Student: The target is the divalent-cation tolerance protein CutA, from the FCB group: MSETGVHLVYSTTASEEEAAGIARVVVEERLAACANIIPTIRSIYRWQNKVEDDHEALLFLKTQSDCVPALISRIQTLHTYELPDIIALPLERGYQPYLDWVIDNTGSP

The starting binder is a nanobody: EVQLVESGGGLVQTGDSLRLSCAASGSVLSDYATAWFRQAPGKQRELVARVKSNGGTNYADFAKVRFTISRDTAKQTVYLQMSSLRPEDTAVYYCAVLDGKFQYWGQGTQVTVSS

In silico complex, binder last:
């Protein structure tokens, strides 16, 4: 119930270049205020009855809660995976001036 | 080896319809999801529509009303029917086979929509 009105959105991509491409679009369109990219992560997961072990990039986005549905839809369109992981986490607390900045830089001006 | 060949692109006017085709080698469409993506000059590539191996479909928001993806598994061909075309639809359209995180791409076919 004590939501900040800000969400962290998580997705992984096949490459840093793909993550950066997605990030540029969603920040430019004011669907997210900023993006953080971890260029390489090691991913272990099950796919079609096999355990896979490979490398991806990790993309974090910060946005206001009202933008989350549109942000998820936009990421899904830009993503090349058959089943992209796009996960939103509500933020319980944060440094208020930073949270205000996220809200000011997302949605309609 | 997966081979994908797109066809059906060209120059059309605003409001026109166009059908793109993608011929796939072997039995690819029965086993894998397939999709159409597009990329305009200087823009990020984006999904247009996807069809799963079981036949289920998924569309980008801009495509939901105006475009229809379909396939003929006997002919190993996937189609994109585009209607009410706009200048904003101008792009190279790519057919792809999707296998989890991996994609196999065709060479693309140019669609140009004039005012």
């Amino acid at each position: 119930m004590s939501e900040t009105g800000v969400h962290l959105v998580y997705s992984t991509t096949a490459s840093e270049e793909e993550a950066a491409g997605i990030a540029r679009v969603v920040v430019e369109e004011r669907l997210a205020a900023c993006a953080n990219i971890i260029p390489t992560i090691r991913s272990i997961y099950r796919w079609q009855n096999k355990v896979e072990d490979d490398h991806e990039a990790l993309l974090f986005l910060k946005t206001q809660s009202d933008c989350v549905p549109a942000l998820i839809s936009r990421i899904q369109t830009l993503h090349t995976y058959e089943l992209p992981d796009i996960i939103a986490l509500p933020l319980e607390r944060g440094y208020q001036p930073y949270l205000d900045w996220v809200i000011d830089n997302t949605g309609s001006p | 080896e997966v081979q994908l060949v797109e066809s059906g692109g060209g120059l059309v006017q605003t409001g026109d319809s166009l059908r793109l085709s993608c011929a796939a080698s072997g039995s690819v469409l029965s086993d894998y999801a397939t999709a159409w993506f597009r990329q305009a000059p200087g823009k990020q590539r984006e999904l247009v529509a996807r069809v799963k191996s079981n036949g289920g479909t998924n569309y980008a928001d801009f495509a939901k009303v105006r475009f229809t993806i379909s396939r003929d598994t006997a002919k190993q061909t996937v189609y994109l029917q585009m209607s009410s075309l706009r200048p904003e639809d101008t792009a190279v359209y790519y057919c792809a086979v999707l296998d989890g995180k991996f994609q196999y791409w065709g060479q693309g076919t140019q669609v140009t929509v004039s005012s």

How does it sit?

Tutor: Numbering runs sequentially along each chain, without an antibody scheme. The binder's CDR3 lies against the target's T80–E82 loop and strand residues Y45, W47, D54 and E56. Its framework covers T80 and helical residues around T77, while CDR2 reaches Q76. All structures and binding effects here are predictions from modelled interfaces, not measurements.

Student: Each step modifies the incumbent, the best design so far. The first combines Y59->L in CDR2 with L98->N, D99->L and G100->R in CDR3. Y59 grazes target Q76, L98 rests against E82, D99 hydrogen-bonds to W47, and G100 bonds to E82 through its backbone.

Tutor: The variant is predicted to bind worse, in a different pose. L59 has no stable contact, N98 bonds to the target's loop backbone, L99 meets W47, E82 and L83, and R100 pairs with E56. These contacts apparently don't make up for the original arrangement.

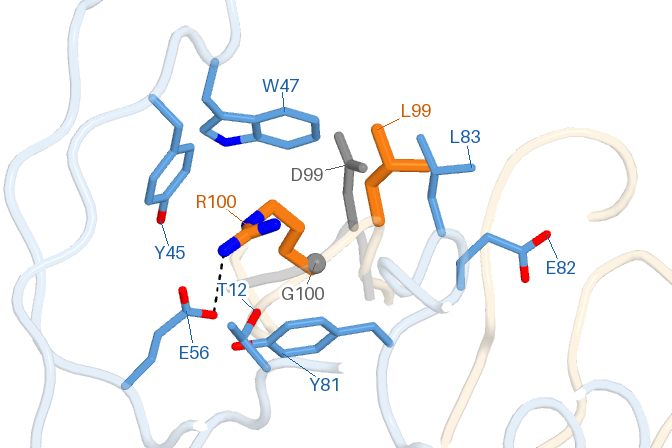
D99->L and G100->R near target W47, E56 and E82, with the old binder overlaid on the new pose, old side chains gray, new ones orange and target residues blue. Dashes in these pictures mark polar contacts in a single prediction; a bond that most other predictions lack is treated as absent in the text.

Student: What about N58->L in CDR2? The asparagine hydrogen-bonds to target Q76.

Tutor: It is predicted to bind far worse, with no reliable placement. Leucine cannot make that bond, which may matter in this design.

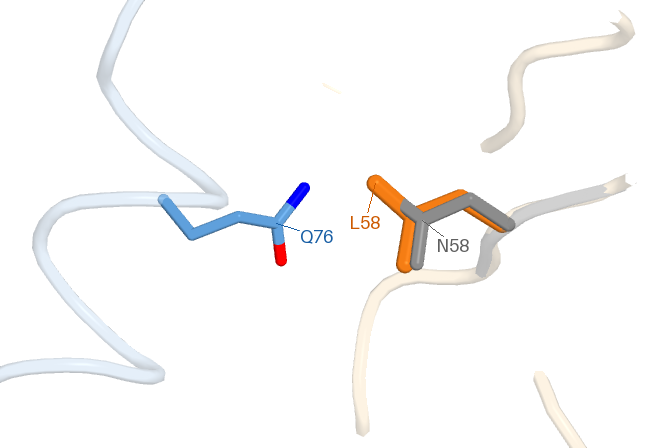
N58->L beside target Q76, with the variant overlaid on the earlier pose.

Student: And its neighbour, T57->I? The threonine has no lasting target contact.

Tutor: Predicted binding is essentially unchanged, so the incumbent stays. Isoleucine doesn't engage the target either, and binder K101 loses its salt bridge to target D54 at no evident cost.

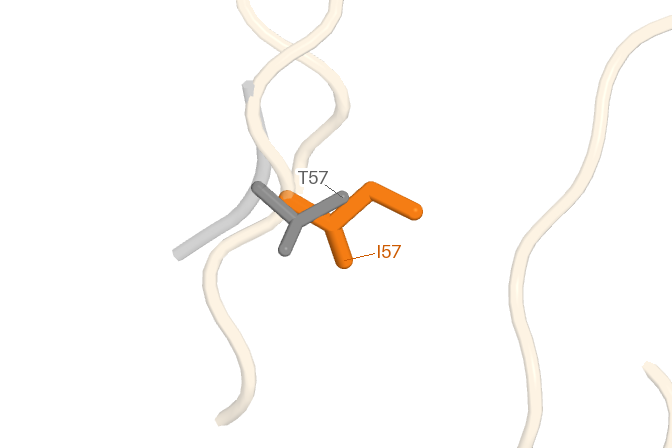
T57->I, with no target residue near enough to draw.

Student: Next come N58->T, L98->M, D99->V and G100->K, replacing residues that touch target Q76, E82 and W47.

Tutor: Together they are predicted to bind far worse. No dependable pose emerges, so the loss cannot be traced to any one substitution.

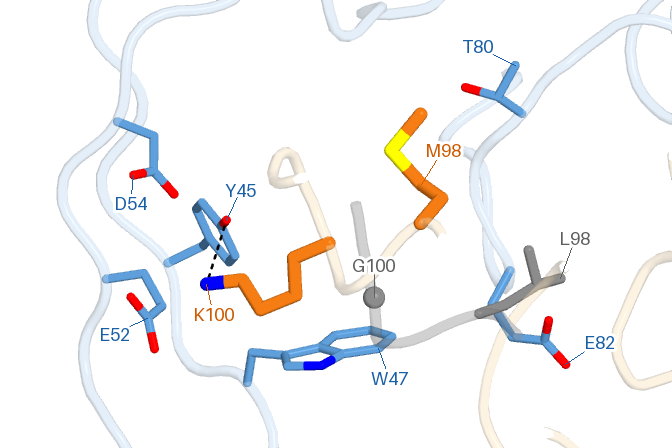
G100->K and L98->M near target Y45, W47, T80 and E82.

Student: Suppose we pair G100->I with K101->L? The glycine bonds to target E82; the CDR3 lysine lies against Y45 and Y81 and forms salt bridges with D54 and E56.

Tutor: The pair is predicted to bind far worse, and its position is uncertain. Removing a positive charge beside acidic residues could hurt, as could crowding the glycine site.

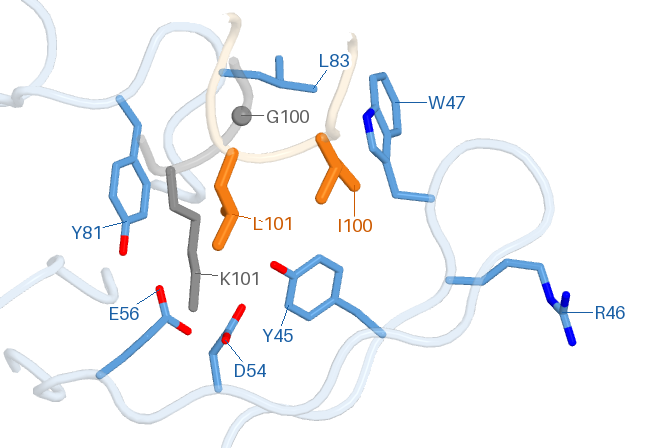
K101->L and G100->I near target Y45, W47, D54 and E56.

Student: How about Q103->R in CDR3? The glutamine rests on target T80 and bonds to its backbone.

Tutor: This design is predicted to bind far worse. With no trustworthy pose, the contacts cannot say why.

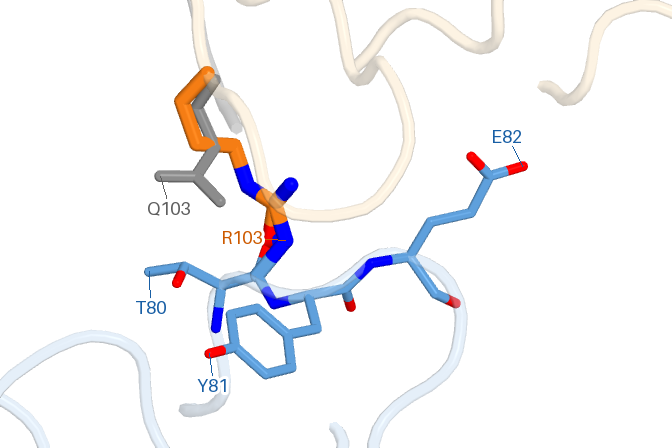
Q103->R near target T80, Y81 and E82.

Student: And F102->R, also in CDR3, where phenylalanine only brushes target D54?

Tutor: It is predicted to bind better and becomes the incumbent. R102 forms salt bridges with target E52 and D54, so a positive side chain probably suits this acidic strand. The gain comes despite binder A60, D61 and K101 losing contacts with T77, S73 and D54, respectively.

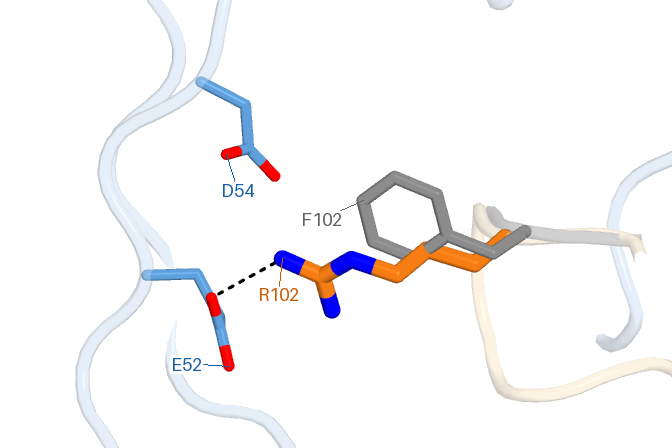
F102->R beside target E52 and D54.

Student: Now R50->K, S53->Y, T57->I and N58->L, all in CDR2. R50 skims target Q76, Y81 and E82, S53 and T57 make no stable contact, and N58 bonds to Q76.

Tutor: The set is predicted to bind better, and all four carry forward. K50 bonds to the backbone of target Y81 and E82, Y53 lies against W47, E82 and L83, and L58 rests on Q76; I57 stays unengaged. Shorter lysine may fit the loop while tyrosine covers hydrophobic surface, but the credit cannot be divided. N58->L hurt alone, so context evidently matters.

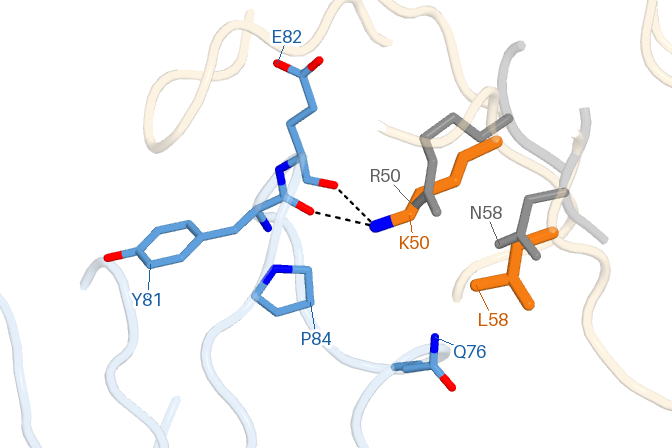
R50->K and N58->L near target Q76, Y81 and E82.

Student: What of K50->R, D99->Y, K101->H and R102->E? The present residues engage the target's loop backbone, W47, E56 and E52, respectively.

Tutor: That combination is predicted to bind far worse. R50 hardly reaches the loop, Y99 lies against W47 and Q48, H101 bonds to Y45 and E56, and E102 has no steady partner. Binder Y53 also leaves W47 and L83. Losing salt bridges and facing an acidic strand with glutamate are plausible costs.

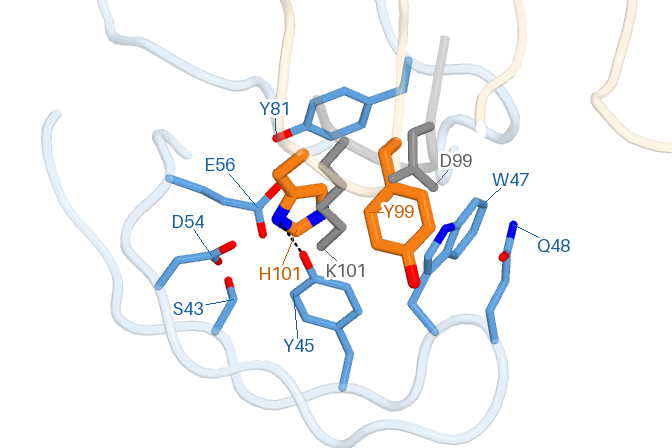
K101->H and D99->Y near target Y45, W47, Q48 and E56.

Student: Then G100->N with K101->Y? Glycine bonds to target E82, while lysine pairs with E56 and touches Y45 and Y81.

Tutor: These are predicted to bind far worse. N100 keeps the backbone bonding and touches W47, and Y101 keeps lysine's neighbours but lacks its salt bridge. Binder Y53 again leaves W47 and L83. Either loss could contribute.

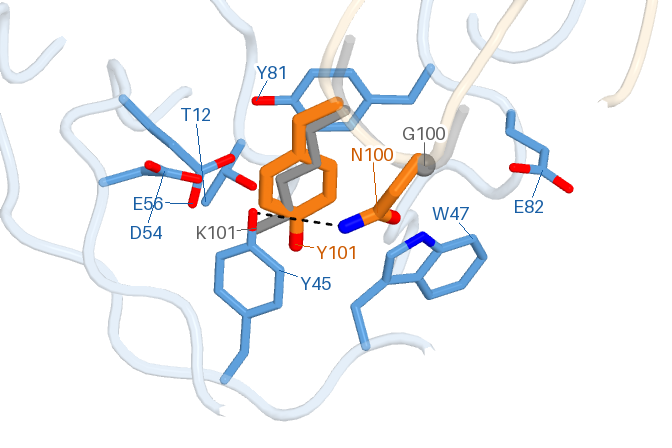
K101->Y and G100->N near target Y45, W47, E56 and E82.

Student: Consider K50->R with L98->Y. K50 bonds to the backbone of target Y81 and E82, and L98 leans on E82.

Tutor: The result is predicted to bind far worse, without a settled pose. Both replacements are larger and might crowd the same target loop.

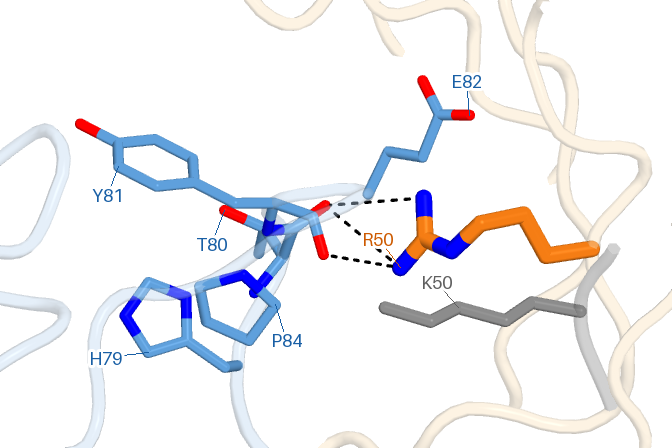
K50->R near target T80, Y81 and E82.

Student: What does G100->K do alone, at the glycine that bonds to target E82?

Tutor: It is predicted to bind far worse. K100 lies against target Y45 and W47, but the E82 bonds disappear and binder Y53 leaves L83. K101 regains D54, evidently without compensating. Glycine's small size and flexibility probably help CDR3 fit here.

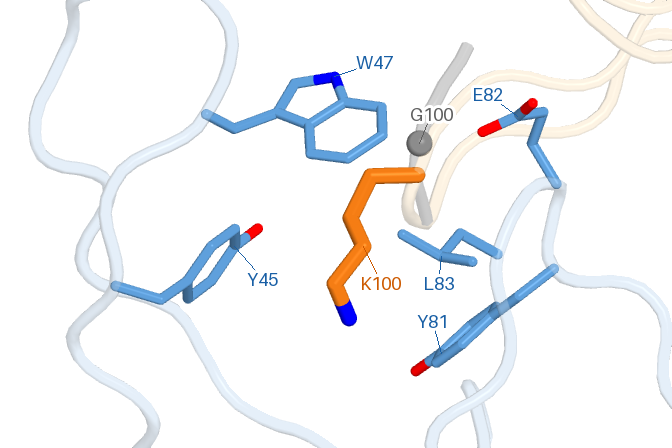
G100->K near target Y45, W47 and E82.

Student: And L98->R, replacing the leucine against target E82?

Tutor: This too is predicted to bind far worse, and no convincing pose is found. A nearby acid doesn't guarantee a salt bridge; the site may need leucine's compact, nonpolar shape.

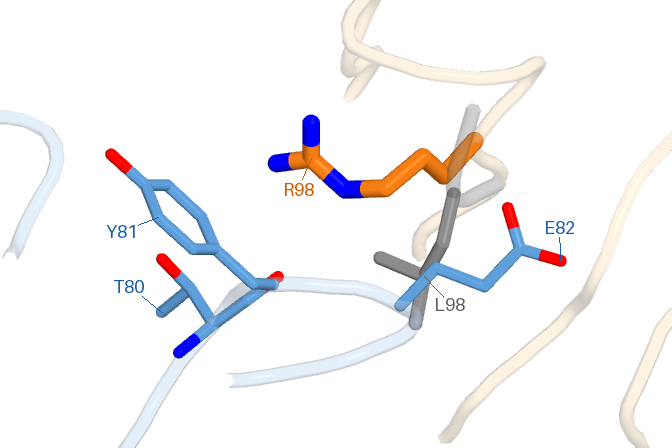
L98->R near target T80, Y81 and E82, with the variant overlaid on the earlier pose.

Student: Next is T34->S in CDR1 with Q103->R. T34 has no stable target contact, and Q103 holds target T80.

Tutor: The pair is predicted to bind better, making it the incumbent. S34 makes no stable contact either, whereas R103 forms a salt bridge with target E18, bonds to T80 and lies against T80 and Y81. Arginine's reach and charge offer an explanation, but it hurt in the starting design, so S34 or the intervening substitutions may enable it.

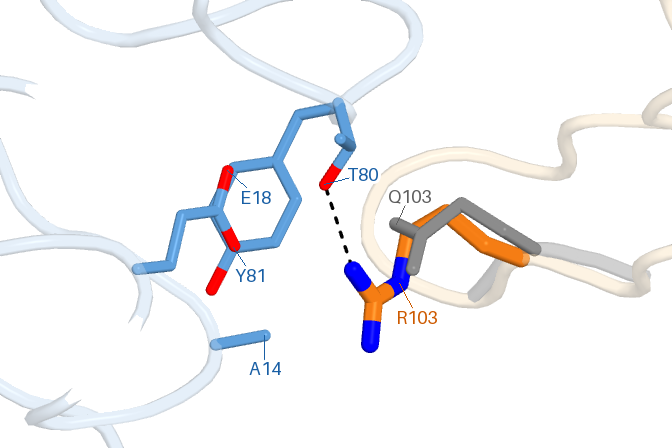
Q103->R near target E18, T80 and Y81.

Student: What about D99->E? The aspartate bonds to target W47 but sits near the like-charged E82.

Tutor: Glutamate is predicted to bind worse. It keeps the W47 bond and no longer sits so close to E82, so the contacts don't explain the decline.

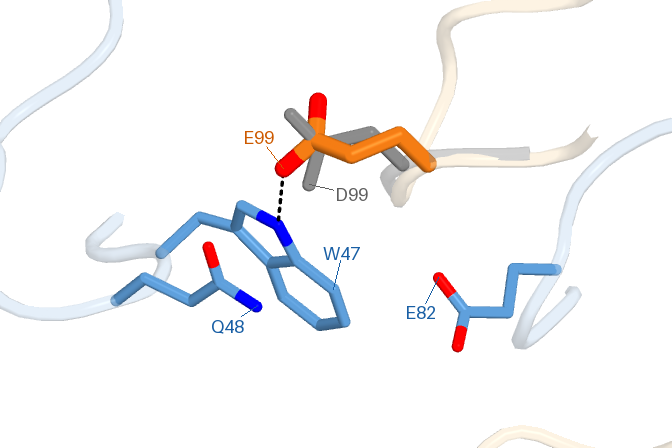
D99->E near target W47, Q48 and E82.

Student: And L98->I, where leucine rests on target E82?

Tutor: The isomer is predicted to bind worse, although it touches both Y81 and E82. Branching nearer the backbone may fit less comfortably.

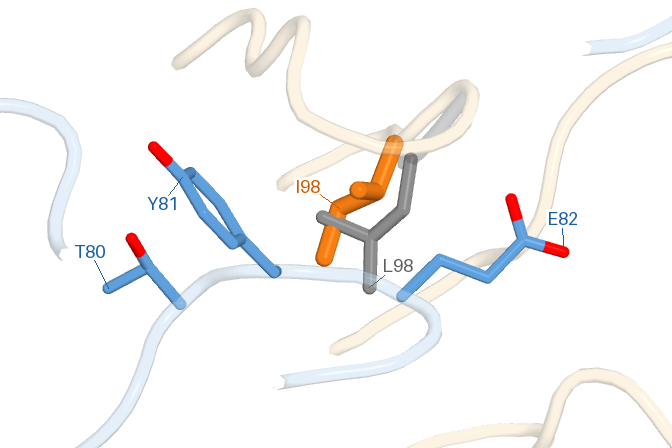
L98->I near target T80, Y81 and E82.

Student: How does R103->A fare? The arginine engages target E18, T80 and Y81.

Tutor: With alanine, the design is predicted to bind worse. A103 merely grazes T80, which supports a contribution from arginine's salt bridge, hydrogen bond or packing.

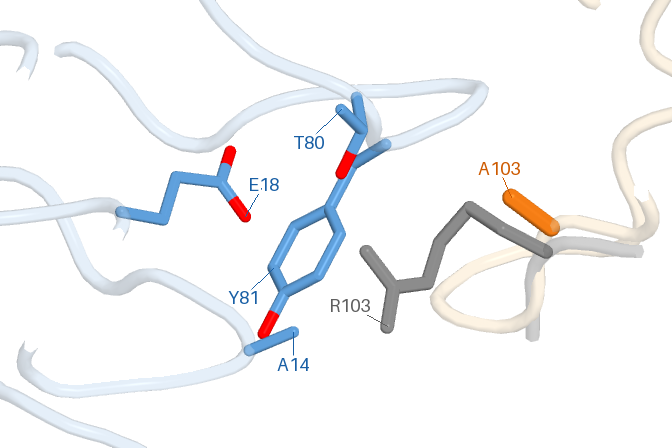
R103->A near target E18, T80 and Y81.

Student: Take Y53->M with G100->T. The tyrosine covers target W47 and L83, and the glycine bonds to E82.

Tutor: They are predicted to bind far worse. M53 contacts E82 instead, while T100 touches W47 and makes backbone bonds with E82 and L83. Binder D99 loses its W47 bond, and K50 its Y81 bond. A side chain at 100 may disturb its neighbours, though losing the aromatic ring could also matter.

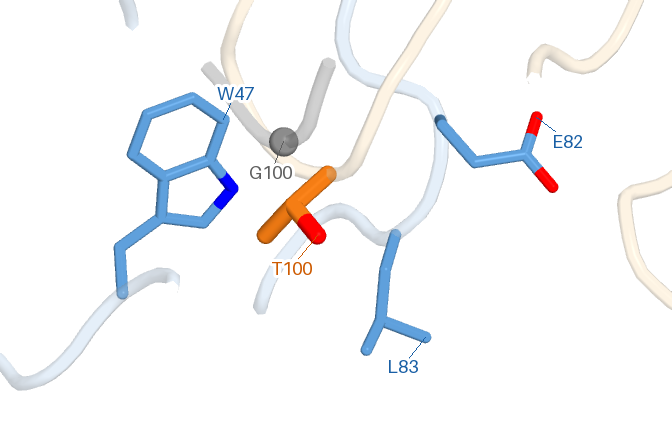
G100->T near target W47, E82 and L83.

Student: And K50->Y, Y53->F, L98->N and R102->D? The present residues contact the target's loop backbone, W47 and L83, E82, and E52, respectively.

Tutor: The variant is predicted to bind far worse and cannot be placed reliably. Reversing the charge opposite target E52 is one suspect, but no substitution is isolated.

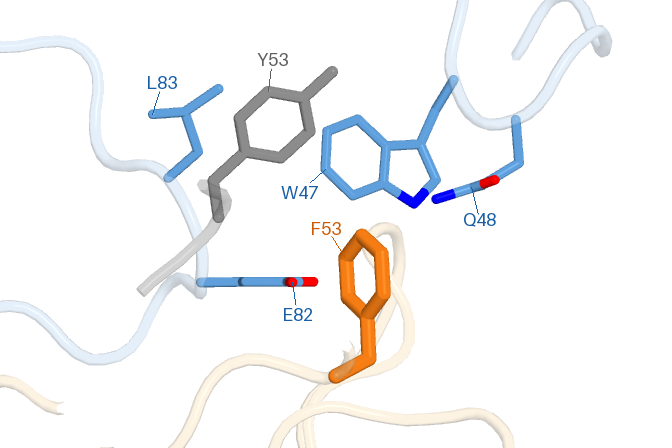
Y53->F near target W47, E82 and L83, with the variant overlaid on the earlier pose.

Student: Which design is best overall?

Tutor: The one carrying T34->S, R50->K, S53->Y, T57->I, N58->L, F102->R and Q103->R. It has a confidently modelled interface and is predicted to bind far better than the start: EVQLVESGGGLVQTGDSLRLSCAASGSVLSDYASAWFRQAPGKQRELVAKVKYNGGILYADFAKVRFTISRDTAKQTVYLQMSSLRPEDTAVYYCAVLDGKRRYWGQGTQVTVSS

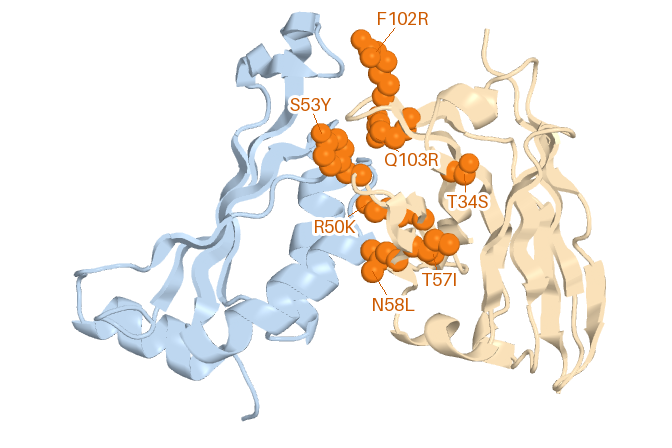
The final complex, with the target pale blue, the binder pale orange and side chains that differ from the start as orange spheres.

Student: So what does this target want from a binder?

Tutor: The predictions favor a close fit around the target's T80–L83 loop, flanked by positive charges. On the binder, that means glycine at 100 for backbone bonding to E82, leucine at 98 against E82, and aspartate at 99 bonding to W47. K101, R102 and R103 meet target E56, E52 and E18, although R103 helps only in a suitable background.

In CDR2, the favored combination has lysine at 50 reaching the loop backbone, tyrosine at 53 covering W47 and L83, and leucine at 58 against Q76. Framework F37 and W105 rest on target T80, and L47 on T77, though these were never varied.

The predictions argue against adding a side chain at binder position 100, enlarging or reshaping L98, and lengthening D99. Removing the charge at 101 or reversing it at 102 also looks unfavorable, though both occur only in combinations. Even on this acidic surface, positive charge is favored only where it fits: lysine at 100 and arginine at 98 are each predicted to bind far worse.